Editing a nanobody against CutA

The target is the divalent-cation tolerance protein CutA from a Planctomycetota bacterium.

Target sequence: MTTEEHKEQRPTPAPGLAAAQAARLVCTSAPDEATAHRLARDLVQARLAACVQCVPGATSIYRWENAVEEAREVLLSIKTRQEQLEAIAAYLAREHPYDLPELVVLTPESLGAEYLAWLLAETET

Starting nanobody, numbered sequentially along the chain: EVQLVESGGGLVQPGGSLRLSCAASGVTFGITLMGWFRQAPGKGREFVATHRNKAYTYRTNYADSVKGRFTISRDNAGNSVYLQMNSLRAEDTAVYYCLFERRAPGNPDKKSEYWGQGTQVTVSS

All structures and outcomes described here are computed predictions, and none has been measured.

Design 1. What does Gly106→Ala + Ser112→Thr do in the binder's CDR3 loop? Result: The design ranks about level with the start, which remains the incumbent. Ala106 keeps the backbone hydrogen bond to target Leu100, and Thr112, with a hydroxyl like serine's, still bonds to target Glu65. Elsewhere, contacts are gained at target Leu92 and Pro101 while packing is lost at Ala89, Tyr62 and Glu69, shifts that may offset one another.

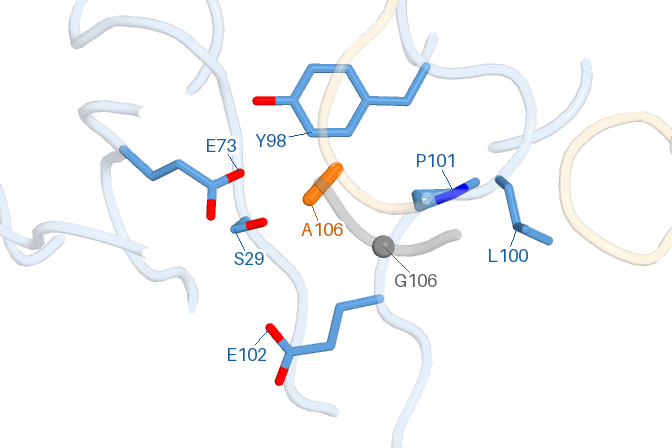
Gly106→Ala is shown with the old residue in gray, the new one in orange and target residues, including Tyr98 and Leu100, in blue. In every panel, a dashed line is a polar contact in that particular model; the text follows the consensus of the predictions, so the two can differ.

Design 2. How does the binder fare with Lys54→Tyr in CDR2 + Lys110→His in CDR3? Result: It ranks worse. In the incumbent, Lys54 bonds to the backbone of target His96 and lies against Asp99, while Lys110 rests on target Trp64 and forms a salt bridge with Glu69. The variant cannot be placed reliably on the target, so its contacts are unknown, but removing positive charge beside acidic residues is a plausible cost.

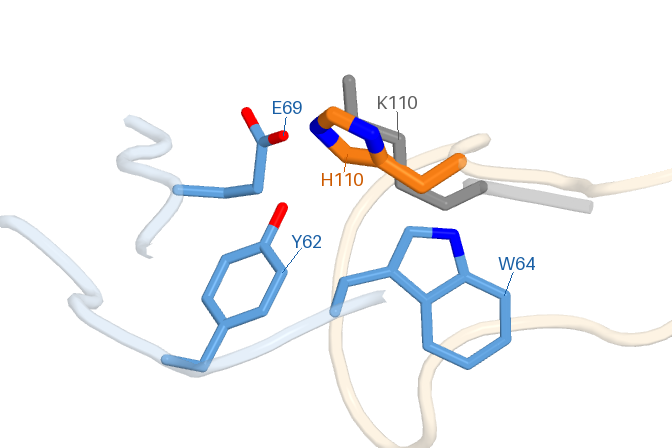
Lys110→His is shown with target Tyr62, Trp64 and Glu69.

Design 3. What follows from Pro105→Phe + Asn107→Glu + Ser112→Asn, all in CDR3? Result: The ranking is worse. The original residues touch target Leu100, Tyr62 and Glu65, respectively, and no dependable arrangement emerges for their replacements. Glu107 brings negative charge toward an already acidic site, which may hurt, although its effect cannot be separated from the others.

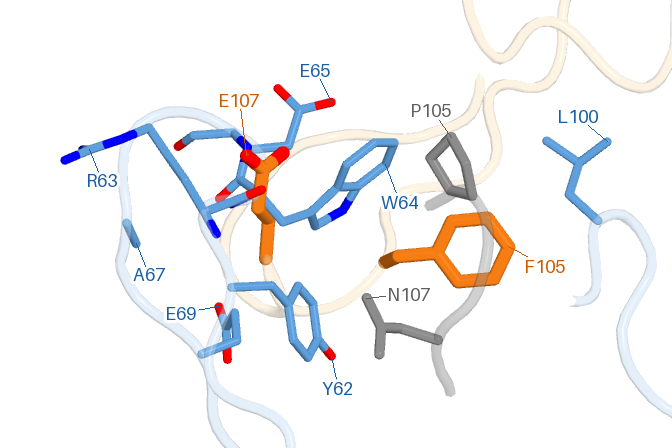
Pro105→Phe + Asn107→Glu is overlaid on the incumbent's pose, near target Tyr62, Trp64 and Leu100.

Design 4. Where does Asn53→Gln in CDR2 + Arg103→Tyr + Asp109→Tyr in CDR3 leave the binder? Result: It ranks worse than the incumbent. Asn53 only grazes target Asp99 and Asp109 has no consistent partner, but Arg103 lies against that aspartate and forms a salt bridge with it. Tyrosine cannot supply the charge, making this edit the natural suspect, though the variant's placement is too uncertain to confirm it.

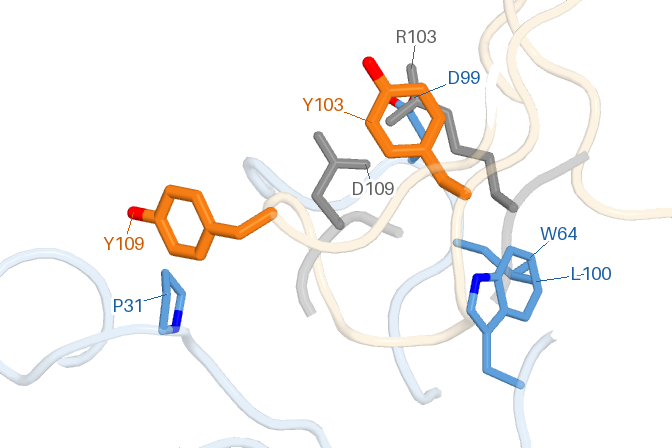
Arg103→Tyr + Asp109→Tyr appears with target Trp64, Asp99 and Leu100.

Design 5. What happens with Asp109→Leu + Ser112→Leu + Tyr114→Asp toward the end of CDR3? Result: This combination ranks worse. Ser112 and Tyr114 both hydrogen-bond to target Glu65 in the incumbent. Leucine's side chain cannot do that, and aspartate could repel the glutamate. This is an inference from chemistry, since the edited complex has no trustworthy structure.

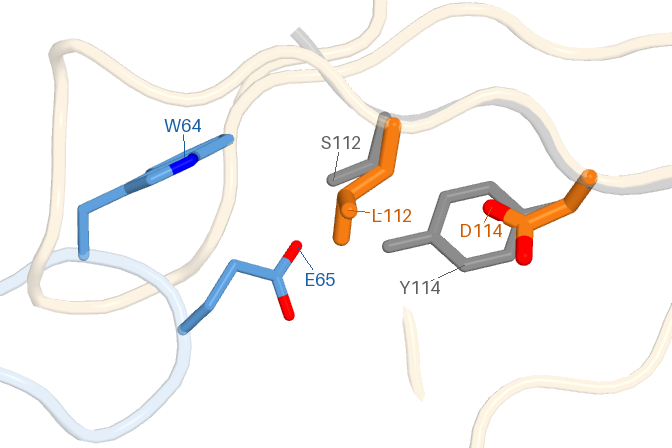
Ser112→Leu + Tyr114→Asp is overlaid on the incumbent's pose, beside target Trp64 and Glu65.

Design 6. How does Ala55→Val in CDR2 + Ala104→Arg + Gly106→Glu in CDR3 compare? Result: It ranks worse. Ala55 fits against target Ala93 and Pro101, and Ala104 against target Trp64. Ala55 and Gly106 also make backbone-to-backbone hydrogen bonds with target Asp99 and Leu100, respectively. With no clear binding position for the variant, crowding by the branched valine and repulsion of the new glutamate are only possibilities.

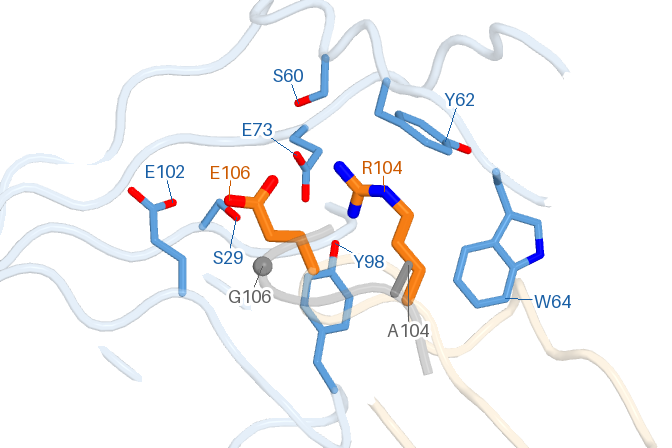
Gly106→Glu + Ala104→Arg is drawn with target Tyr62, Trp64, Glu73 and Glu102.

Design 7. What is the effect of Phe29→Val + Asn53→Arg + Ala104→Ser, one edit in each CDR? Result: The design ranks worse. Phe29 and Asn53 only brush target Trp64 and Asp99, respectively, while Ala104 packs against that tryptophan. The variant's position is unresolved, and these modest starting contacts do not explain the drop.

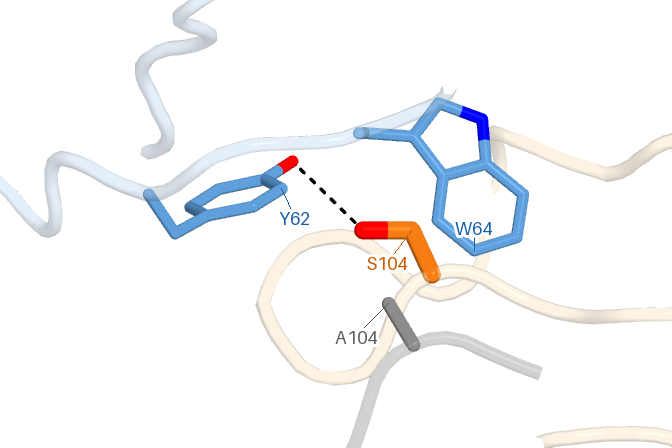
Ala104→Ser is shown beside target Tyr62 and Trp64.

Design 8. What about the aromatic pair Phe29→Trp in CDR1 + Lys54→Phe in CDR2? Result: The pair ranks worse, and the start stays the incumbent. Phe29 has little contact to lose, but phenylalanine at 54 cannot reproduce lysine's hydrogen bond to the backbone of target His96. As in design 2, an aromatic at 54 comes with an unreliable pose. That suggests the lysine matters, although neither design changes it alone.

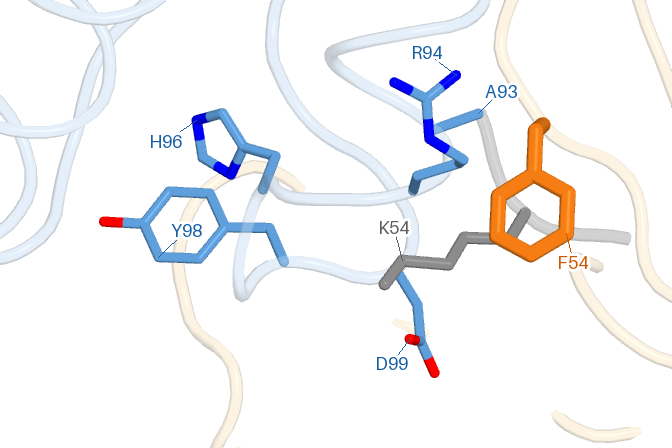
Lys54→Phe appears with target Ala93, His96 and Asp99.

Design 9. How does Tyr56→Trp in CDR2 + Ser112→Lys in CDR3 turn out? Result: It ranks better and becomes the incumbent, carrying both edits forward. Where Tyr56 packs only against target Ala89, Trp56 bonds to that residue's backbone and spreads over target Ala89, Leu92, Ala93, Pro101 and Leu103. The larger indole ring seems well suited to this nonpolar patch between a helix and a loop. Lys112 exchanges serine's hydrogen bond to target Glu65 for packing and a salt bridge, so either edit could contribute.

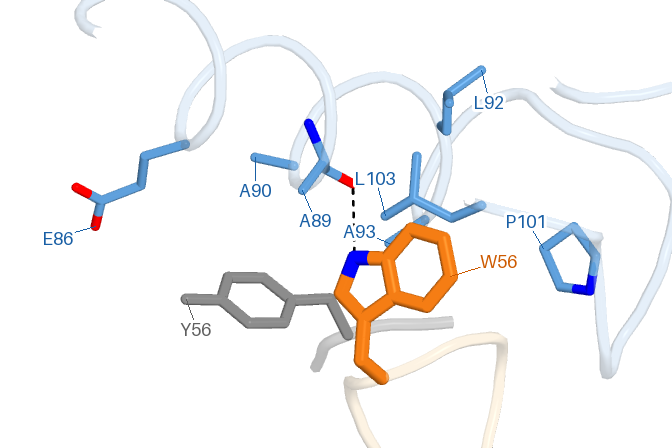
Tyr56→Trp is shown among target Ala89, Leu92, Ala93, Pro101 and Leu103.

Design 10. What comes of Asn53→Tyr in CDR2 + Ala104→Arg in CDR3? Result: The ranking is better, and both edits enter the incumbent. Tyr53 packs against target Leu100, whereas asparagine hardly reaches the target. Arg104 keeps the contact with target Trp64 and extends to Tyr62, while binder Lys110 stops packing against target Glu69. Broader coverage of nonpolar and aromatic surface may explain the gain. Arg104 also occurs in design 6, a reminder that an unfavorable combination does not condemn each member.

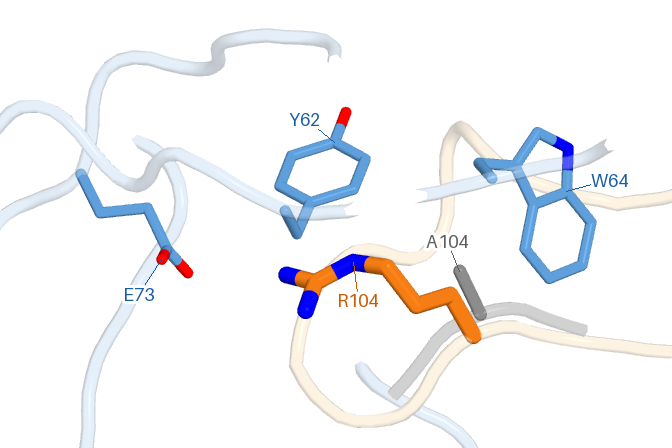
Ala104→Arg is drawn with target Tyr62, Trp64 and Glu73.

Design 11. What if Arg104→Ala + Lys112→Ser restores two starting residues in CDR3? Result: The rank is about the same, and the incumbent is retained. Ala104 touches target Trp64 but not Tyr62, and Ser112 hydrogen-bonds to target Glu65 in place of lysine's packing. Binder Asn107 and Lys110 regain packing against target Tyr62 and Glu69, respectively. Because this variant differs from the start only by Tyr53 and Trp56, those two probably account for most of the progress so far.

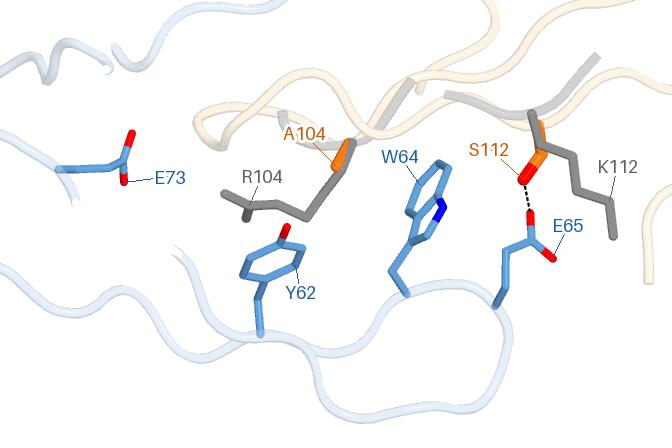
Arg104→Ala + Lys112→Ser appears with target Tyr62, Trp64 and Glu65.

Design 12. How does the binder respond to Thr32→Lys in CDR1 + Arg104→Lys + Pro108→Ser in CDR3? Result: It ranks far worse. In the incumbent, Thr32 sits against target Asp99 and Leu100, Arg104 against target Tyr62 and Trp64, and Pro108 against target Tyr98. The variant finds no convincing position. A long lysine may not fit at 32 despite the nearby negative charge, and losing proline may loosen the loop, but neither idea is tested separately.

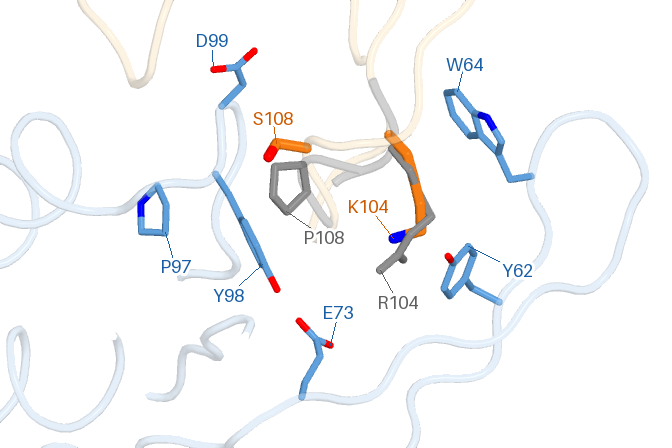
Arg104→Lys + Pro108→Ser is shown with target Tyr62, Trp64 and Tyr98.

Design 13. Where does Arg102→Lys + Gly106→Gln in CDR3 land? Result: It ranks roughly even with the incumbent, and neither edit is kept. Lys102 preserves arginine's packing against target Trp64 and its salt bridge to Glu65, suggesting that either positive side chain serves. Gln106 retains the backbone bond to target Leu100, adds hydrogen bonds to target Ser29 and Glu73, and touches target Tyr98 and Glu102. Binder Lys54 and Lys110, however, lose packing against target Asp99 and Tyr62, respectively. Extra contacts at one position need not improve the whole design.

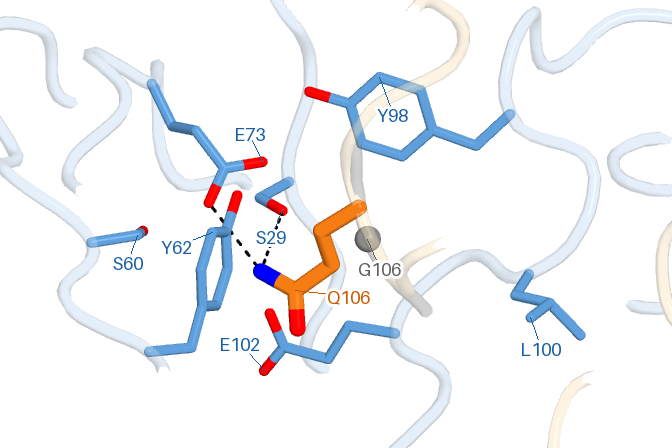
Gly106→Gln is drawn with target Ser29, Glu73, Tyr98, Leu100 and Glu102.

Design 14. What does Arg104→Ala + Pro105→Tyr + Gly106→Gln do to the middle of CDR3? Result: The design ranks better and takes over as the incumbent with all three edits. Ala104 touches both target Tyr62 and Trp64 despite its small size, and Tyr105 takes proline's place against target Leu100. Gln106 gives up the backbone bond to that leucine and lies against target Ser60 and Tyr62. Binder Lys110 loses contact with target Tyr62, and Lys112 with target Glu65. Ala104 and Gln106 each appear in an earlier tie, so the gain may come from Tyr105 or from the way the three neighbors fit together.

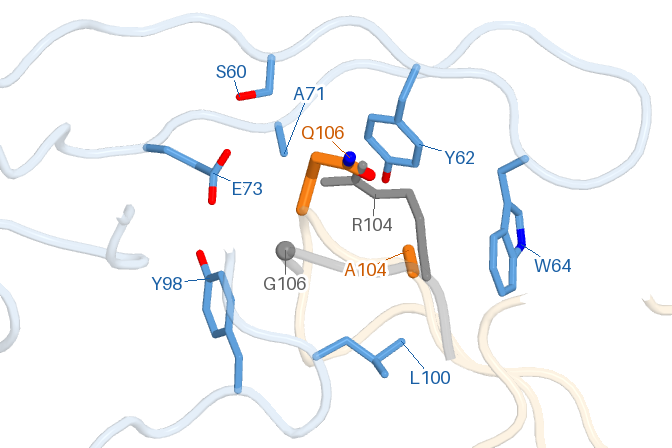
Gly106→Gln + Arg104→Ala appears with target Ser60, Tyr62 and Trp64.

Design 15. How does Tyr105→Gly + Gln106→Pro in the same loop compare? Result: The ranking is far worse. Gly105 only skims target Tyr98 and Leu100, having no side chain to replace tyrosine's packing. Pro106 still touches target Tyr62 and makes a backbone hydrogen bond with Tyr98, but loses target Ser60. A new bond from binder Thr32 to target Asp99 does not make up the difference. Lost packing and altered backbone flexibility are both plausible causes.

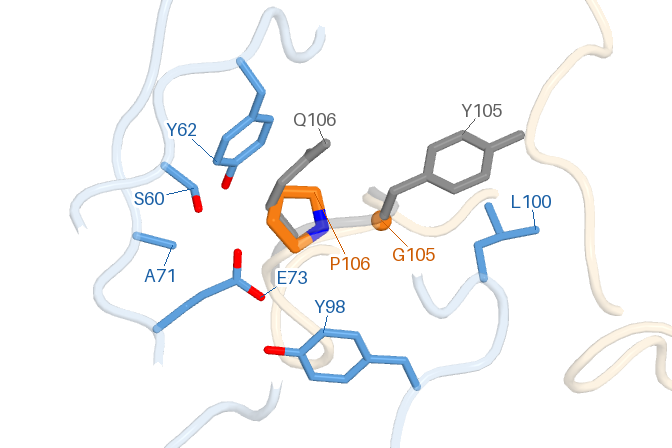
Gln106→Pro + Tyr105→Gly is shown with target Ser60, Tyr62, Tyr98 and Leu100.

Design 16. What happens with Tyr53→Leu + Trp56→Tyr in CDR2 + Gln106→Ala in CDR3? Result: This design ranks far worse, and the incumbent stands. Leu53 scarcely reaches target Leu100. Tyr56 makes only glancing contact with target Ala89 and Leu103, without tryptophan's hydrogen bond. Ala106 loses the packing against target Ser60 and Tyr62, and binder Ala104 also slips off that tyrosine. The smaller side chains appear to leave the interface underfilled, though their individual shares are unknown.

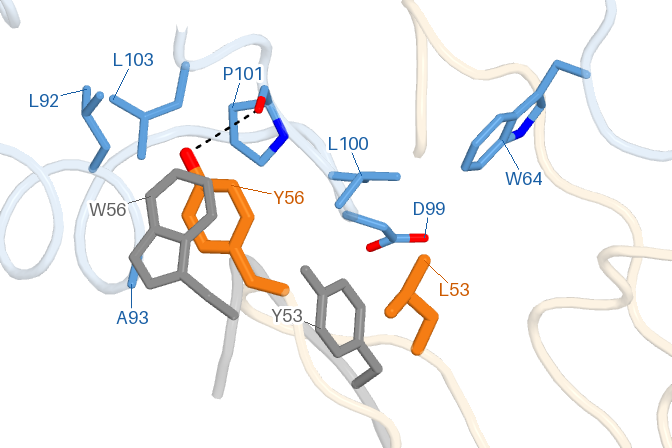
Trp56→Tyr + Tyr53→Leu is drawn with target Leu92, Ala93, Leu100, Pro101 and Leu103.

The best overall is design 14, which differs from the start by Asn53→Tyr + Tyr56→Trp + Pro105→Tyr + Gly106→Gln + Ser112→Lys. It ranks far better than the start, and its interface is predicted with moderate confidence.

Final sequence: EVQLVESGGGLVQPGGSLRLSCAASGVTFGITLMGWFRQAPGKGREFVATHRYKAWTYRTNYADSVKGRFTISRDNAGNSVYLQMNSLRAEDTAVYYCLFERRAYQNPDKKKEYWGQGTQVTVSS

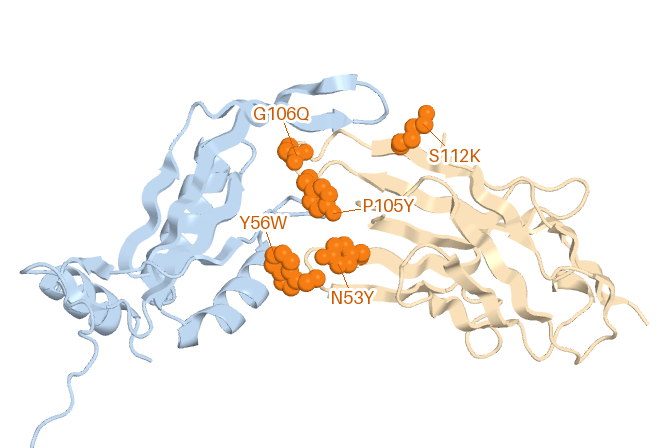
The whole final complex shows the target in pale blue and the binder in pale orange, with side chains that differ from the start as orange spheres.

What does this target want from a binder? The predictions favor large aromatic side chains over its nonpolar surface: binder Trp56 on the patch around target Ala89, Leu92 and Pro101, and binder Tyr53 and Tyr105 against target Leu100. Alongside Tyr105, Gln106 suits the target strand bearing Ser60 and Tyr62. Binder position 104 can cover target Tyr62 and Trp64 with either alanine or arginine, depending on its neighbors.

Around that packing, the favored designs meet acidic residues with positive charges and hydrogen-bond donors. Binder Lys54 and Arg103 sit at target Asp99, binder Arg102 (or lysine) and Tyr114 at target Glu65, and binder Lys110 at target Glu69. Binder Thr32 and Ala55 stay compact, while position 112 tolerates serine, threonine or lysine.

Because the edits come in groups, the cautions are inferences too. The predictions favor avoiding aromatic replacements for binder Lys54, Arg103 and Lys110, new negative charges in CDR3, added bulk at 32 and 55, and smaller side chains at 53, 56, 105 and 106.